Client: My target is a DUF6745 domain-containing protein from Cyanophyceae, possibly just one domain of it: MIPKYRDKWRFIENSLELISRDNIIEVINAAYFSTGYPEPEILFYNNPLIAIQEVTCIKDFKIYLGRDIHIKFYKRVFEHLEYGLKQQLDANLFIRLRNQTLYTEYPYYSTNDKPQICYFSHSIINCLREQIIADLEKTNAELEYSDVLYFTSNFTRPAEWAAWACMFDFCISVLKCHYDKRKWQVIQQLIQNSGFLFMYENVCIAINRPSKLSYDEENLLHGDEEPALQFADGYDIYANHGKSPFVS

My starting design is a 65-residue minibinder: NRFKRRKKRIYLQLRHVRSKDRAEEILEDLKELYEEVVEDGDEEDLDIVYRLFDYLFSVLFSRFR

Co-folded model of the target and the binder:
Amino acid sequence: MIPKYRDKWRFIENSLELISRDNIIEVINAAYFSTGYPEPEILFYNNPLIAIQEVTCIKDFKIYLGRDIHIKFYKRVFEHLEYGLKQQLDANLFIRLRNQTLYTEYPYYSTNDKPQICYFSHSIINCLREQIIADLEKTNAELEYSDVLYFTSNFTRPAEWAAWACMFDFCISVLKCHYDKRKWQVIQQLIQNSGFLFMYENVCIAINRPSKLSYDEENLLHGDEEPALQFADGYDIYANHGKSPFVS
Amino acid sequence: NRFKRRKKRIYLQLRHVRSKDRAEEILEDLKELYEEVVEDGDEEDLDIVYRLFDYLFSVLFSRFR
């Protein structure tokens, strides 16, 4: 049963399906409500570099956008749901479920004849951040590092939550755990219906899904002499076996 | 501001760090800065320190897994 749920959420994680603006507006509004915030203004951009370049042209853009809410969303939605599920299960069972869905040093991996592809990716958002920082240094050298970090520390890919969603889905659907239905629905909808987000108090910046994603045999972001990730408008992201190229 | 140069120095060190051992040394410097900022810094100083922690952890994962 766990492999079936891993296949489900792996498929969802890798979706390149175009995002419906109507659907993502509903999902973002529900996510803000679940976090305790009013509905934001929603801005749409094709890639994160263009989004940052255009938004930094707004006078007093940090006042306009507000503070990050990404950590509050994690605490008030994600951790709340996880804690409620964890409390209903034997601790050994919960650890075994986590190990079947997340990267860990669990004996399960040691029983395979050779390393299998990791179930879910972790490298995409970190590689994107590194390349965005490097590209902004070239194109917008006037930006202070604190302004760059204001964006890149809040940059989020909900599809990367698929590993946690696999575990939650198994607890809820198979083990019949009680759960907060609205919080679980928000998590699923963000994973299924969004690309990348910058979540601020007053504004949510929504970025389209990539048009290309490629991975190595270990499920790490990778491209052989070509971009590992592309946005439809031609912003290309490079990675070598989950590692960003160094800038120096 | 008392912390301005140290915060920027840590950022530049993270931009160019090439080893996990060096990144861990930067982490210790950042922890020390955090303790001083909690004592004597303002909210903006603390916000930047949190973002420097986020960046350092991203560096550890993206360069030195």

How does it sit?

Consultant: The structures and binding outcomes here are all computed rather than measured. Binder helix 3 lies along the target's L149, Y150 and S153 and reaches N126 and E130. Binder helix 1 meets the target's Y145, I133 and E137. This design is our first reference, and any mutant predicted to beat the reference replaces it.

Client: How does Y to E at position 55 alter recognition of the target?

Consultant: Predicted recognition worsens sharply, with no reliable placement for the binder. Its Y55 hydrogen-bonds to the target's E130 and covers I133 and L149. Glutamate probably leaves those hydrophobic residues bare while repelling E130.

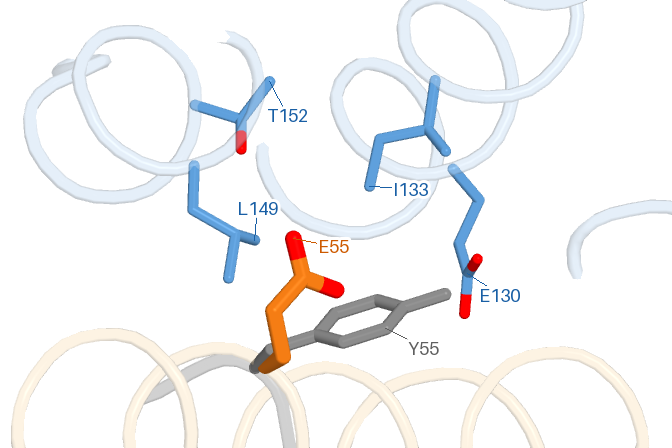
Y to E at position 55 on the reference pose, near target E130, I133 and L149, with the old side chain gray, the new orange and the target blue. Here and below, any dashes link polar atoms that lie close in one sampled model; the text counts only contacts that most of the models share.

Client: Evaluate Y to K at position 11 with R to N at position 18.

Consultant: A far worse binder is predicted, and its position is uncertain. Binder Y11 rests against the target's Y145 and L149, while loop residue R18 only grazes target S248. Losing the aromatic ring seems the likelier cause, but the swaps aren't separated.

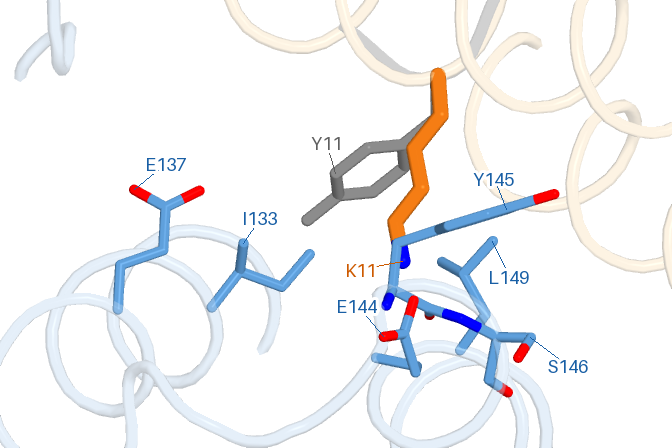
Y to K at position 11 on the reference pose, near target Y145 and L149.

Client: Do R to S at position 51 and R to L at position 65 leave binding intact?

Consultant: No, they severely impair predicted binding, and no dependable complex emerges. Binder R51 forms a salt bridge with target D68, lies against L149, Y150 and S153, and hydrogen-bonds to that stretch. Serine is too short to span all that. The binder's terminal R65 only brushes the target, so I suspect position 51, without proof.

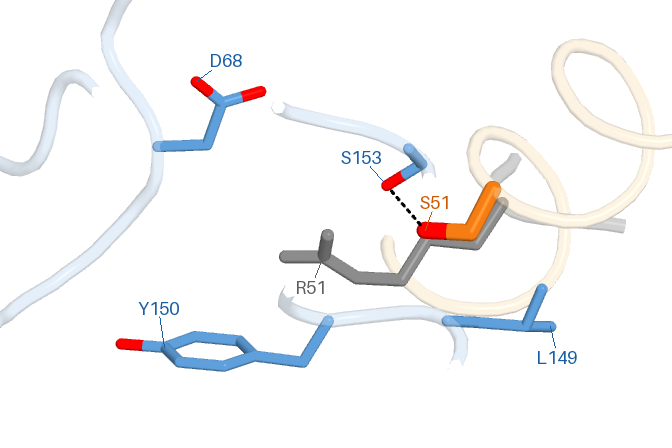
R to S at position 51, with target D68, L149, Y150 and S153.

Client: Should I expect I to V at position 48 to change binding?

Consultant: Expect a change for the worse. In helix 3, isoleucine touches the target's Y145 and S146; valine, a carbon smaller, keeps only Y145, suggesting a looser fit. Binder R51 also loses its hydrogen bond to the target's L149 backbone.

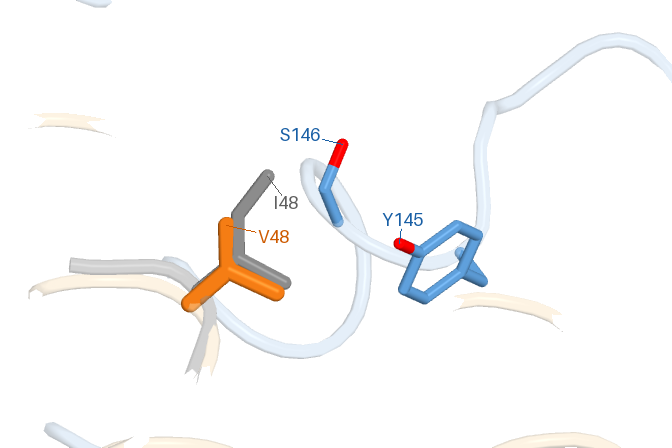
I to V at position 48, with target Y145 and S146.

Client: With E to R at position 43 and Y to D at position 55, would the complex be more or less stable?

Consultant: Much less stable, by prediction, with no trustworthy pose. Binder E43 pairs with target R67, so arginine would turn attraction into repulsion. Aspartate at 55 again puts an acid near target E130. Either could be responsible.

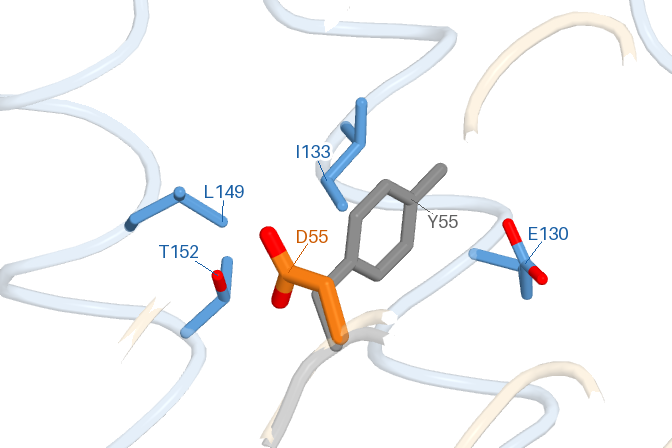
Y to D at position 55 on the reference pose, near target E130, I133 and L149.

Client: What does S to G at position 58 do to recognition?

Consultant: Predicted recognition improves, making this the reference. Serine hydrogen-bonds to target N126, which glycine hardly meets, and binder R51's bond to the target's L149 backbone goes too. Those losses don't explain a gain; perhaps removing the side chain lets helix 3 settle more comfortably.

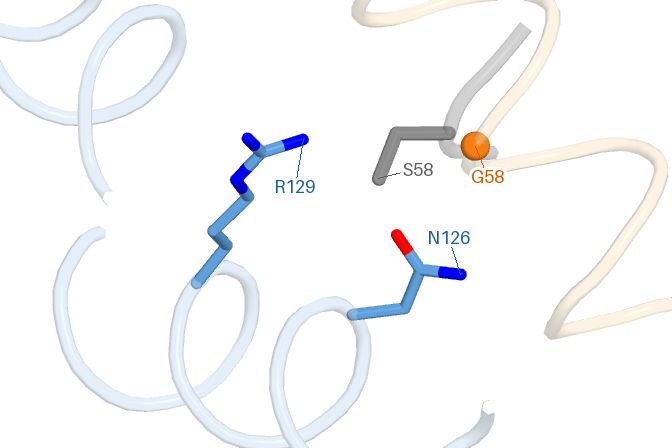
S to G at position 58, with target N126 and R129.

Client: Is R to H at position 18 with K to D at position 20 better, worse or equivalent?

Consultant: Far worse in the prediction, which cannot place the binder with confidence. Binder R18 now hydrogen-bonds to the backbone of target V247, and histidine may fall short. K20, in helix 2, has no lasting target contact, but reversing its charge could also matter.

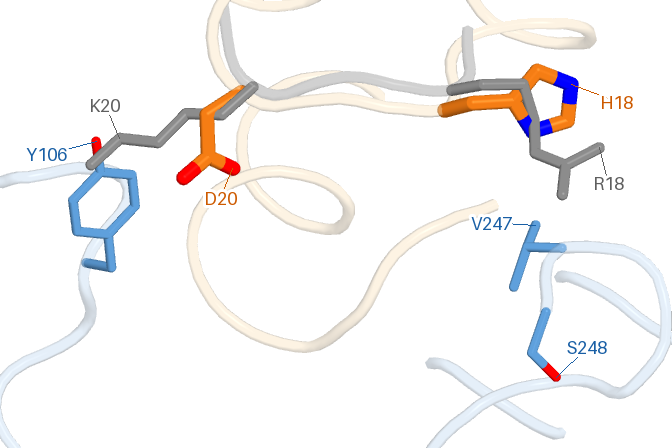
R to H at position 18 and K to D at position 20 on the reference pose, with target Y106, V247 and S248.

Client: Does R to Y at position 65 leave binding intact?

Consultant: No, predicted binding is badly impaired. Arginine skims target L220, whereas tyrosine settles against P107. Binder R51 regains its bond to target L149, but binder F61 loses target H122. The new ring may disturb the end of helix 3, though the contacts hardly account for so large a drop.

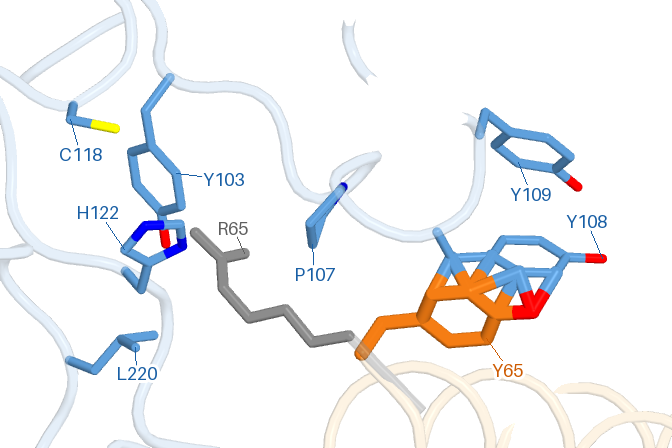
R to Y at position 65, with target P107, H122 and L220.

Client: Should I expect R to F at position 63 to change binding?

Consultant: Yes, expect it to be much worse, with the binder's placement unresolved. Binder R63 forms a salt bridge with target E130 and leans on V247. Phenylalanine might suit the valine, but offers the acid no partner.

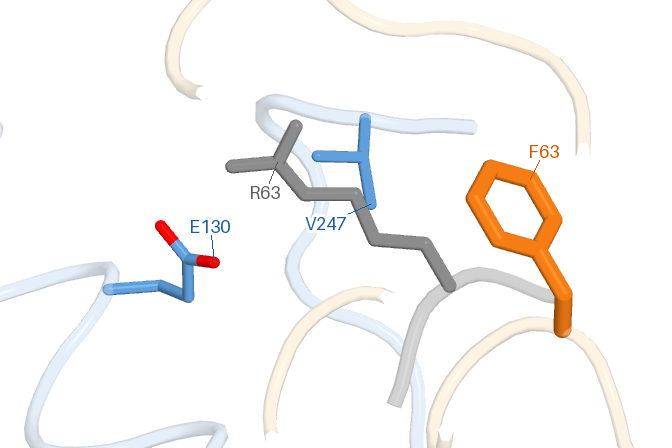
R to F at position 63 on the reference pose, near target E130 and V247.

Client: Would H to R at position 16 plus V to K at position 38 make the complex more or less stable?

Consultant: More stable, as modelled, so both enter the reference. Neither original residue touches the target consistently. Afterwards R16, in helix 1, just reaches target S248, while K38, in helix 2, stays clear. Contacts explain little here, and neither swap can take the credit alone.

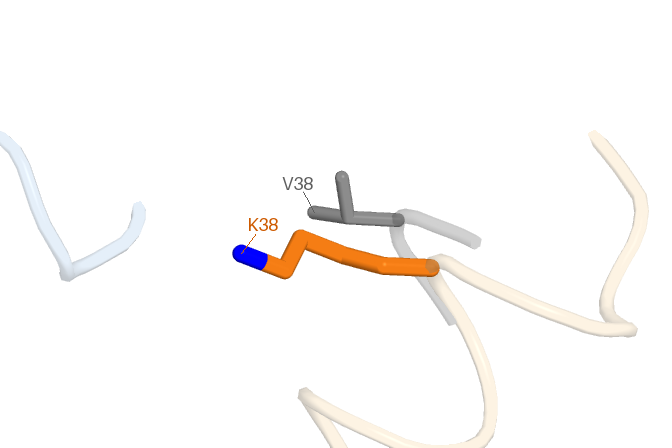
V to K at position 38, with no target residue near enough to draw.

Client: How does R to K at position 15 alter recognition?

Consultant: Predicted recognition worsens greatly. From helix 1, arginine bridges the target's E130 and E137 and lies against I133. Lysine keeps only E137, the pose moves, and binder Y55 loses its hydrogen bond to E130. Charge alone seems insufficient: arginine's broad, branched tip can engage both acids.

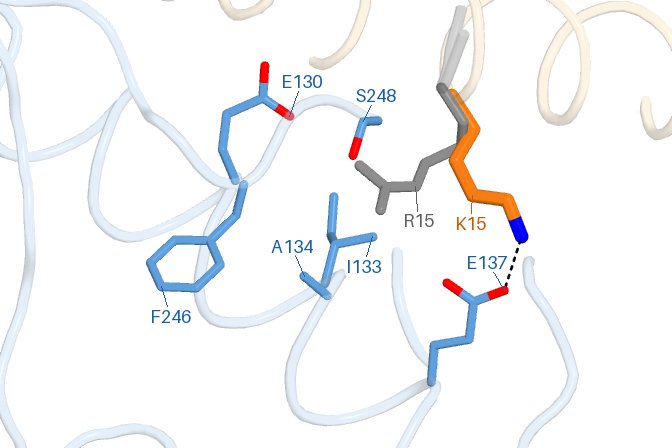
R to K at position 15, with target E130, I133 and E137.

Client: Evaluate K to L at position 7.

Consultant: A better binder is predicted, and it becomes the reference. Both side chains make only glancing contact with target Y145. Elsewhere, binder K31 and F53 gain contact with target Y109. The effect may be indirect, with leucine steadying helix 1 or easing its crowded positive charge.

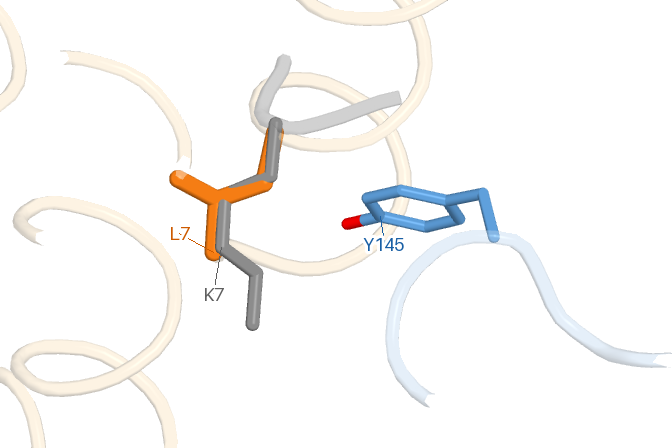
K to L at position 7, with target Y145.

Client: Does K to Y at position 31 leave binding intact?

Consultant: Yes, predicted binding is essentially untouched, and the reference keeps lysine. This helix 2 position trades the target's Y109 for K114 and P115, while binder F53 also loses Y109. The gains and losses plausibly cancel.

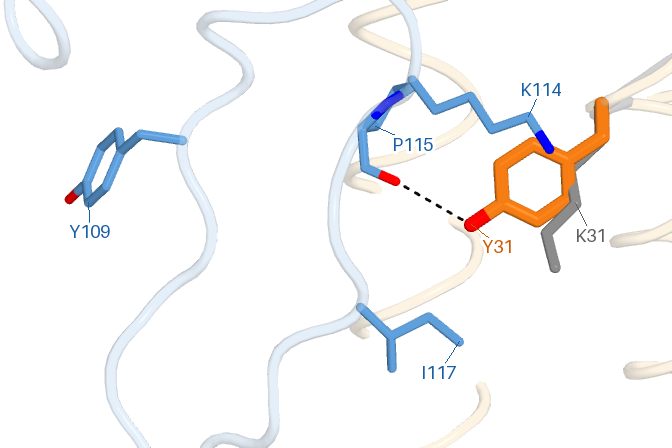
K to Y at position 31, with target Y109, K114 and P115.

Client: What should I expect from R to A at position 15 with R to K at position 65?

Consultant: Expect a large change for the worse. Alanine gives up the target's E130, E137 and I133, while position 65 touches target K243 with either residue. Binder K8, R18 and K31 also lose contacts, although R63 gains target F246. The earlier lysine swap at 15 points to that position, but 65 may contribute.

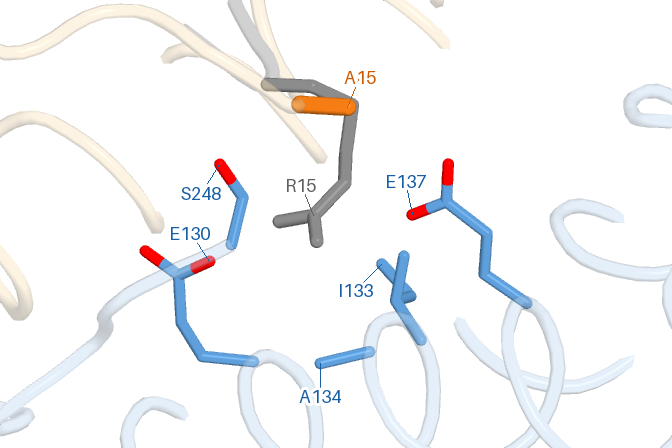
R to A at position 15, with target E130, I133 and E137.

Client: With Y to L at position 34, is the complex more or less stable?

Consultant: Far less stable, in the prediction. This helix 2 tyrosine hydrogen-bonds to the backbone of target D113; leucine lacks the hydroxyl and merely brushes T111. Binder S62 gains a bond to target S244, but R15 loses target E130, and K31 and F53 lose target Y109. Tyrosine may hold this whole flank in place.

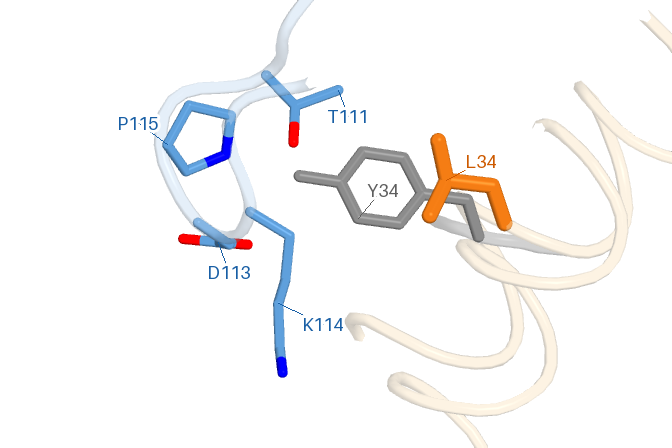
Y to L at position 34, with target T111 and D113.

Client: Which design comes out best overall?

Consultant: The one carrying S to G at position 58, H to R at position 16, V to K at position 38 and K to L at position 7. It is predicted to bind far better than the start, with a confidently modelled interface: NRFKRRLKRIYLQLRRVRSKDRAEEILEDLKELYEEVKEDGDEEDLDIVYRLFDYLFGVLFSRFR

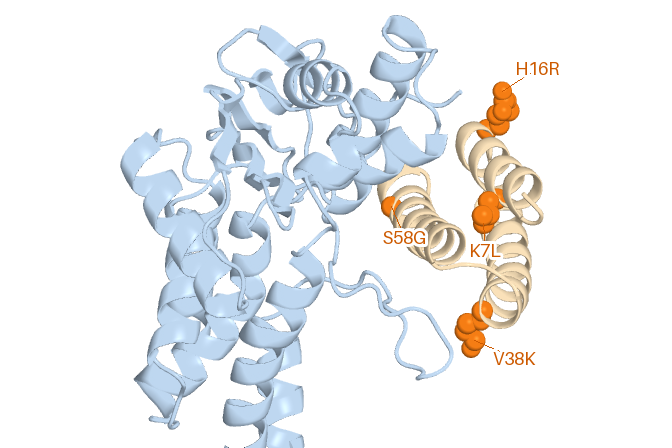
The final complex, target pale blue and binder pale orange, with side chains that differ from the start as orange spheres.

Client: So what does this target want from a binder?

Consultant: The predictions favor arginines at binder positions 15 and 63 facing the target's acidic E130 and E137, tyrosine at 55 over I133 and L149, isoleucine at 48 against Y145 and S146, and tyrosine at 34 reaching the D113 backbone. Paired swaps suggest, less firmly, keeping Y11, R18, E43 and R51.

They also favor glycine over serine at 58, leucine at 7, and R16 with K38, so gains can come from residues with little direct contact. Position 31 accepts lysine or tyrosine. Avoid acids at 55, aromatics at 63 or 65, and leucine at 34, and be wary of even conservative swaps such as lysine at 15 or valine at 48.